Student: What is the target, and where does the binder sit?

Tutor: It is a DUF2946 family protein from Alcaligenaceae, possibly one domain of it. The site combines helices, strands and loops, with many nonpolar side chains. The structures and effects we discuss come from a computational model, so they are plausible predictions that no measurement has confirmed.

Student: Here is the target sequence: MDKNVLDAIKKWPDVPAVYGWLSLDLNGKWKLHPAGSYQPGKPGESIGSPQINDFINRNYAATDNGEWFFQNGPQRVYVSLAHAPHVLHLAEDGHTLDTHTRQTVQAIQAWYLDEQGFLYAQTNLGAGIICGRDTAQVIEHFSIHHSNDNGASLGSLSEKHLLELDQGQQLDVSYEQHPEYSAPLQQIDSRLIPEKLHFIAWPRAK

And the starting 67-residue minibinder: DDEKQLKALLEVTKKFDPELYEEALAIAEKHDTPEEKLKAALNYVAEVSRRKNPILYILVYFYVFNN

Folding the sequences together gives this model.
């Protein structure tokens, strides 16, 4: 978070927070919803200014309660999340993951697949969703093992593995080109993702 | 710097809502220091723009606090 933004919070403590004005879509794009008009499924308006997008990216953080926000100087702008607080994409090397805010993921603690085929990760930066364009390529980096079968590789993610996940089994992922991304894999109901990954998808005024 | 921030506030307000700019300038002139001018003018522009010009409401803080 920028130093002058931190100073602004102290100098201007009475600026009201706003809700429903900003959302993060599944492509990692910031969307504006004038007058707090956000509703799930509404696309919002694109923010075309690279300077505004960069300022949002630098000043994006979470409360201890898992509410994500953009700190617009003294104005806290809570963010409504289509899927997750980070949208992850492959870097140019084809295996490293970066957030939509241009931060590099250093480690992954757990992988989750939902019933719609979205791939989520609990990362050192917080919860993320793999953007749809890169999901297949990320999965191609997986080498799958059963959690009770120490060290034996079972190969790439297969339909057999998907059936095992659907039955509630946990698999272990080895991510060879970035070993810090190796973690357990589970299937989970999409409606349980926010609770499981400790974030609030739709912050609202209390 | 309060003086630079006040200038940025007035410039962005003038660009998006010239009538609000004239009102903000009049509010600022009732105060002595750049700090007092900025506090009064920014609070006024934010209050009016929240309902009248929602884009300006977000942009005023961006332009004032993004160096």
């Amino acid at each position: 978070m920028d130093k002058n933004v931190l100073d602004a919070i102290k100098k201007w403590p009475d600026v009201p927070a706003v809700y429903g004005w900003l959302s993060l879509d599944l492509n990692g794009k910031w969307k504006l919803h004038p007058a707090g008009s956000y509703q799930p499924g509404k696309p919002g308006e694109s923010i075309g200014s690279p300077q505004i997008n960069d300022f949002i990216n630098r000043n994006y953080a979470a409360t201890d309660n898992g509410e994500w926000f953009f700190q617009n100087g003294p104005q806290r702008v809570y963010v409504s999340l289509a899927h997750a607080p980070h949208v992850l994409h492959l870097a140019e090397d084809g295996h490293t993951l970066d957030t939509h805010t241009r931060q590099t993921v250093q480690a992954i603690q757990a992988w989750y697949l939902d019933e719609q085929g979205f791939l989520y990760a609990q990362t050192n930066l917080g919860a993320g969703i793999i953007c749809g364009r890169d999901t297949a390529q990320v999965i191609e980096h997986f080498s799958i093992h059963h959690s009770n079968d120490n060290g034996a590789s079972l190969g790439s993610l297969s339909e057999k593995h998907l059936l095992e996940l659907d039955q509630g089994q946990q698999l272990d992922v080895s991510y060879e080109q970035h070993p810090e991304y190796s973690a357990p894999l589970q299937q989970i109901d999409s409606r349980l993702i926010p609770e499981k990954l400790h974030f609030i998808a739709w912050p609202r005024a209390k | 710097d309060d003086e630079k921030q006040l200038k940025a506030l007035l410039e962005v307000t003038k660009k998006f809502d010239p009538e609000l700019y004239e009102e903000a300038l009049a509010i600022a002139e009732k105060h002595d220091t750049p700090e007092e001018k900025l506090k009064a003018a920014l609070n006024y522009v934010a209050e009016v723009s929240r309902r009248k010009n929602p884009i300006l409401y977000i942009l005023v803080y961006f332009y004032v606090f993004n160096n």

How does a binder with E35->D, Y57->K and N66->L fare?

Tutor: It ranks worse than the parent sequence, meaning the best design so far. Position 35 gains a salt bridge to target K11, but K57 loses the tyrosine's packing against target V18 and W21. L66 keeps target F55 and reaches Q51, while giving up a hydrogen bond to R58. Either loss could outweigh the gains.

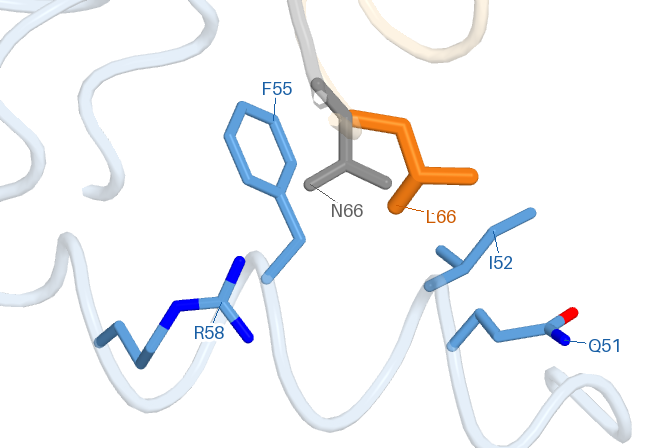
N66->L is shown with the old side chain gray, the new one orange, and target Q51, F55 and R58 blue. Each close-up shows one of several predicted models, with close polar atoms joined by dashes; the description keeps to bonds found in a majority of the models.

Student: What about F65->H?

Tutor: This mutant scores far below the parent sequence. F65, in the binder's fourth helix, rests against target A8, W12, G73 and P74, with a backbone hydrogen bond to N4. With histidine the binder cannot be placed reliably, suggesting that a polar ring suits this patch poorly.

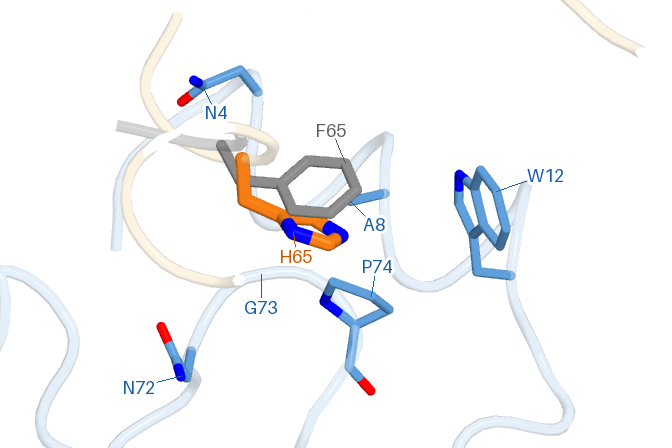
F65->H is overlaid on the parent pose near target A8, W12 and P74.

Student: And Y61->F?

Tutor: It is predicted to be harmful. With or without the hydroxyl, this fourth-helix ring touches target V15, N72, P74 and Q75, so the contacts don't explain the drop.

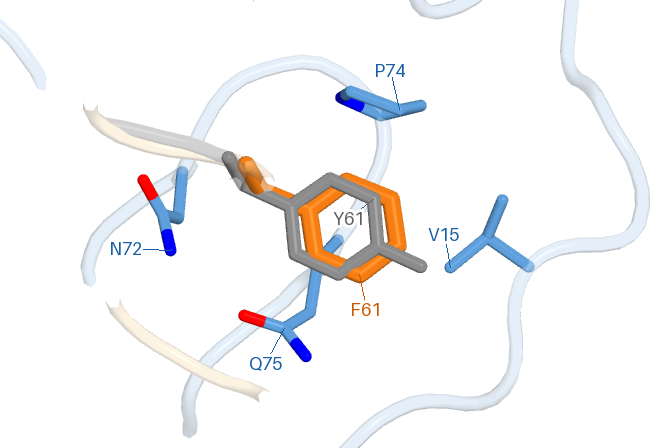
Y61->F appears among target V15, N72, P74 and Q75.

Student: What do D2->E, I58->L and Y63->H do?

Tutor: They are predicted to stabilize the complex, and all three carry forward. In the first helix, E2 keeps the salt bridge to target K11. In the fourth, L58 keeps the packing on target W21 and the backbone hydrogen bond to N72, while position 63 makes no lasting contact either way. Leucine may fit better, but no edit can be credited alone.

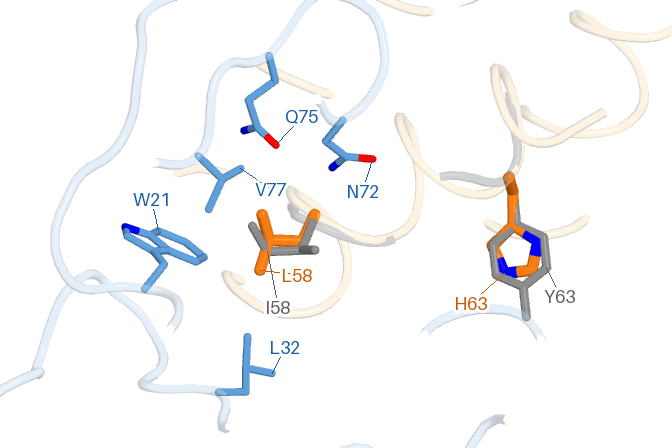
I58->L and Y63->H are drawn with target W21, L32 and N72.

Student: How about P54->S, V60->I and Y61->F?

Tutor: This mutant ranks far better and becomes the parent sequence. Loop residue P54 lies against target W21 and A35, whereas serine only grazes W21. Its neighbors step in: binder N53 reaches target A35, and binder I55 meets target W21 and L32. Position 60 has no steady contact before or after, and 61 keeps its partners. Since Y61->F alone ranks worse in the starting design, removing proline may be what helps, by letting the loop resettle, though that isn't isolated.

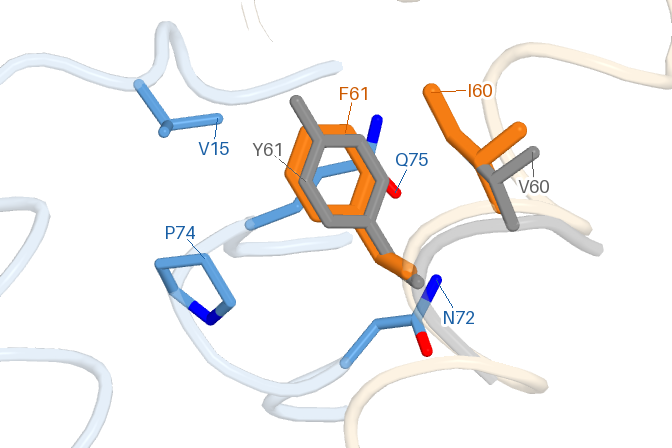
Y61->F and V60->I are shown with target V15, P74 and Q75.

Student: What happens with Y57->W, L58->Y and F62->I?

Tutor: They are predicted to destabilize the complex greatly. In the parent sequence, Y57 touches target V18, L58 touches target W21, and F62 touches target I52 and F55. The mutant has no dependable placement. Enlarging two side chains and shrinking a third probably spoils the fit of this helix face.

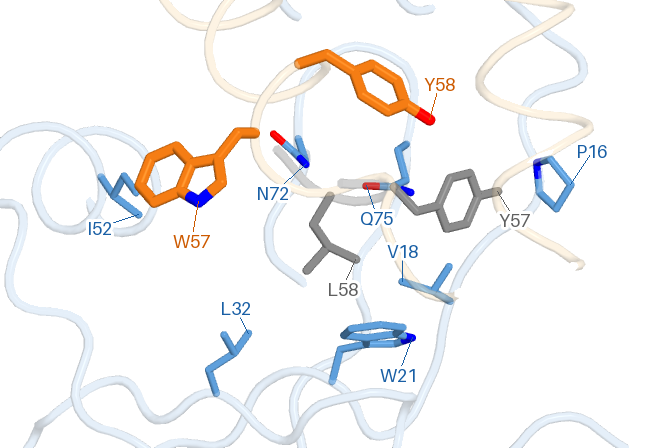
Y57->W and L58->Y are overlaid on the parent pose beside target V18, W21 and N72.

Student: And F65->V?

Tutor: It scores above the parent sequence and is kept. Valine gives up target A8, W12 and P74, nestling against N4, V5 and G73 with the backbone hydrogen bond intact. Binder V64 now meets target W12, and binder N66 hydrogen-bonds to target N4, though binder K39, F61 and F62 shed some contact. The smaller nonpolar group may let the helix end seat more comfortably.

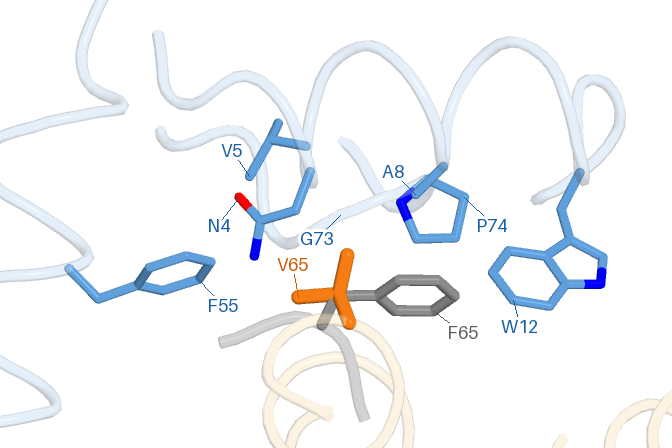
F65->V appears with target N4, V5, W12 and G73.

Student: What of L58->M, F61->V and V65->L?

Tutor: That mutant ranks far worse. The parent residues meet target W21, P74 and V5, respectively, among others, but the new arrangement is uncertain. All three replacements are nonpolar, so shape apparently matters as well as greasiness.

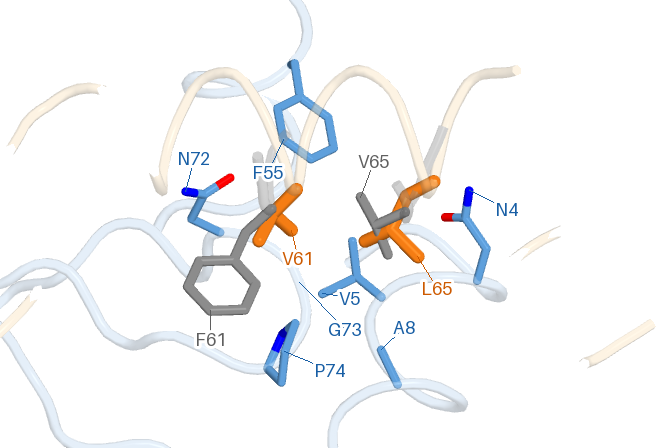
V65->L and F61->V are drawn with target N4, V5, G73 and P74.

Student: How do L25->K, L58->I and F61->Y fare?

Tutor: They score far below the parent sequence, and no trustworthy complex emerges. L25, in the second helix, has no steady target contact, so lysine might disturb the binder's own fold. The other edits restore starting residues facing target W21 and P74, which may no longer suit the altered interface.

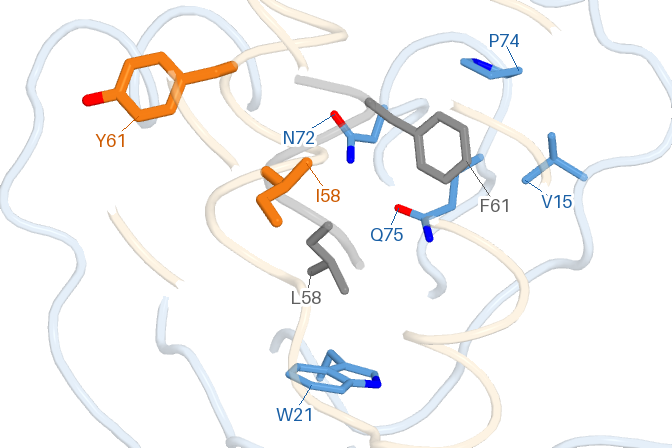
F61->Y and L58->I are overlaid on the parent pose near target V15, W21 and P74.

Student: What does L58->N do alone?

Tutor: It is predicted to be very harmful. Leucine leans on the ring of target W21, while the asparagine mutant finds no convincing position. The side chains are similar in size, which points to polarity as the problem.

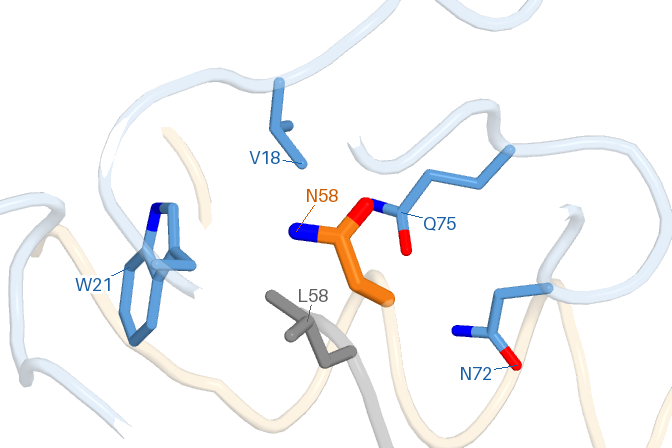
L58->N is overlaid on the parent pose beside target W21 and N72.

Student: And I55->E, F62->I and V64->L?

Tutor: This mutant is predicted to bind far more weakly. E55 loses target W21 and only brushes L32 and I52. I62 still touches target I52 and F55 but loses the backbone hydrogen bond to N72, while L64 retains target W12. Binder L58 also leaves target W21, which binder R50 and Y57 take up. Charge on a nonpolar patch is a plausible culprit, though the edits aren't separated.

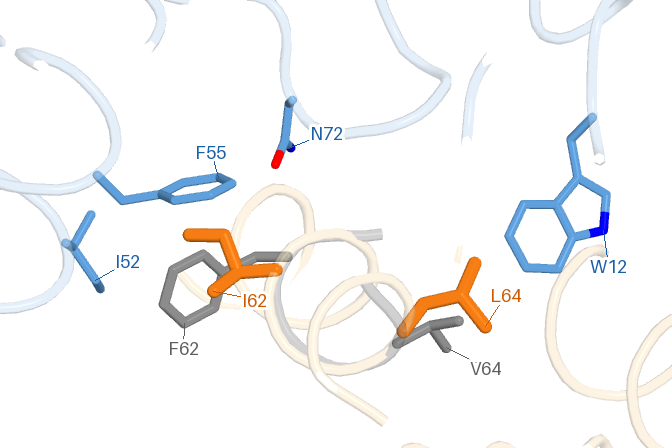
F62->I and V64->L appear with target W12, I52, F55 and N72.

Student: What about V65->Q?

Tutor: It ranks far worse. Valine's fit against target N4, V5 and G73 gives way to an unresolved complex. Glutamine's flexible, polar side chain probably cannot replace that nonpolar packing.

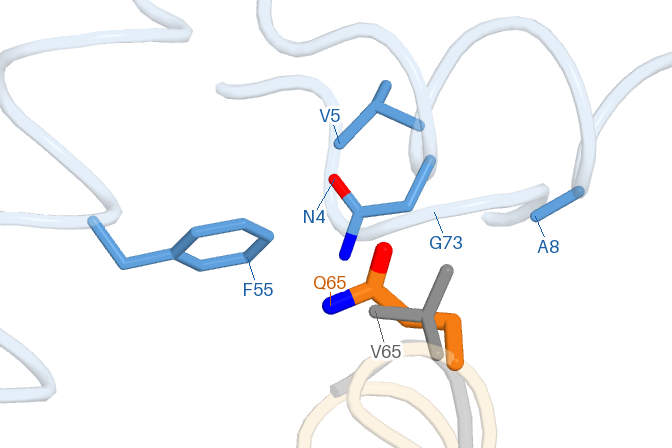
V65->Q is shown among target N4, V5, A8 and G73.

Student: What follows from I55->M, F61->D and N66->E?

Tutor: Together they are predicted to destabilize the complex severely. In the parent sequence, I55 covers target W21 and L32, F61 covers target V15, P74 and Q75, and N66 engages target N4 and F55. The mutant's contacts can't be read with confidence. Swapping a packed ring for a small charged group seems costly, but any of the edits could contribute.

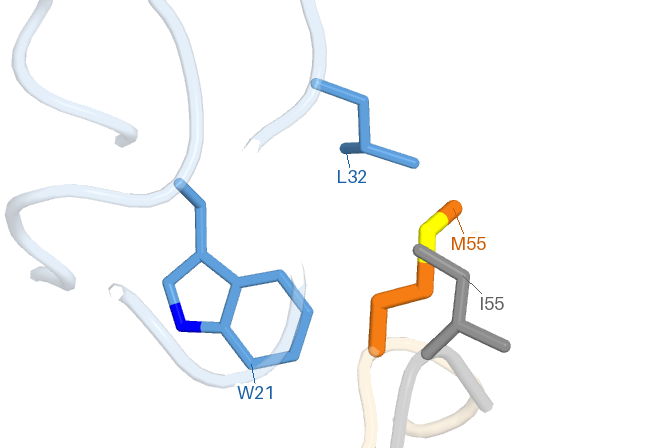
I55->M is overlaid on the parent pose beside target W21 and L32.

Student: And F62->V?

Tutor: The model predicts that it binds more weakly. Valine keeps target F55 and the backbone hydrogen bond to N72 but loses I52, presumably because it lacks the ring's reach.

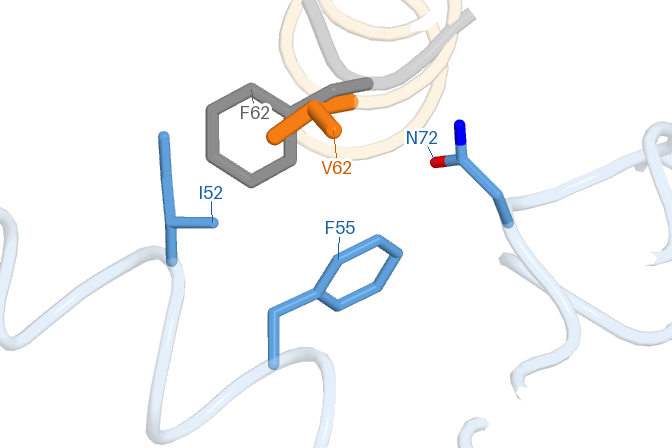
F62->V is drawn with target I52, F55 and N72.

Student: How about E2->Y, N53->Y and V65->Y?

Tutor: This mutant scores far below the parent sequence, with no reliable docked arrangement. Tyrosine cannot reproduce E2's salt bridge to target K11, and it adds bulk where N53 meets target A35 and where V65 meets target V5. Lost charge pairing and crowding are both possible causes.

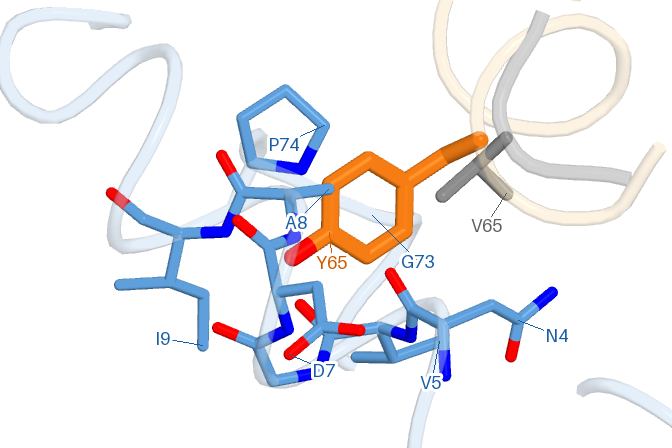
V65->Y is overlaid on the parent pose near target N4, V5, A8 and G73.

Student: Which design is best overall?

Tutor: The one carrying D2->E, P54->S, I58->L, V60->I, Y61->F, Y63->H and F65->V. It ranks far better than the start, with a confidently predicted interface.

Its sequence is: DEEKQLKALLEVTKKFDPELYEEALAIAEKHDTPEEKLKAALNYVAEVSRRKNSILYLLIFFHVVNN

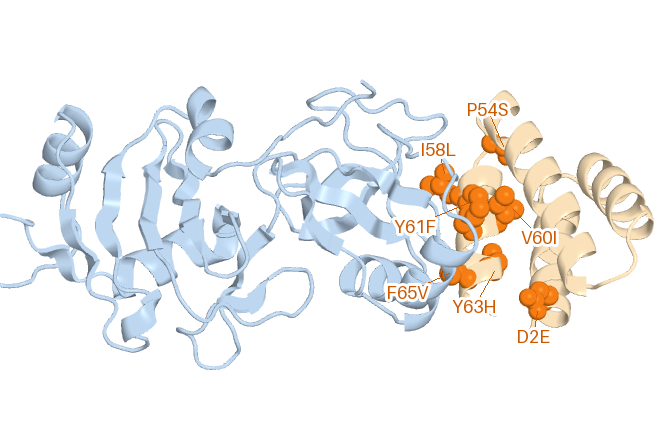
The final complex shows the target in pale blue and the binder in pale orange, with side chains that differ from the start as orange spheres.

Student: So what does this target want from a binder?

Tutor: The predictions favor a closely fitted nonpolar face on the fourth helix. Aliphatic I55 and L58 cover target W21, aromatic F61 lies on target V15 and P74, and a ring at 62 spans target I52 and F55. Compact V65 suits target V5 and G73, while binder L38, L42 and V64 meet target W12.

Around that core, the favored design has serine at loop position 54, Y57 against target V18, an acid at 2 pairing with target K11, and hydrogen bonds to target N4 and N72. The predictions argue against polar replacements at 58 or 65 and against shrinking 62. Less certainly, since the evidence comes from combined edits, they also disfavor acids at 55 or 61 and extra bulk at 57 and 58.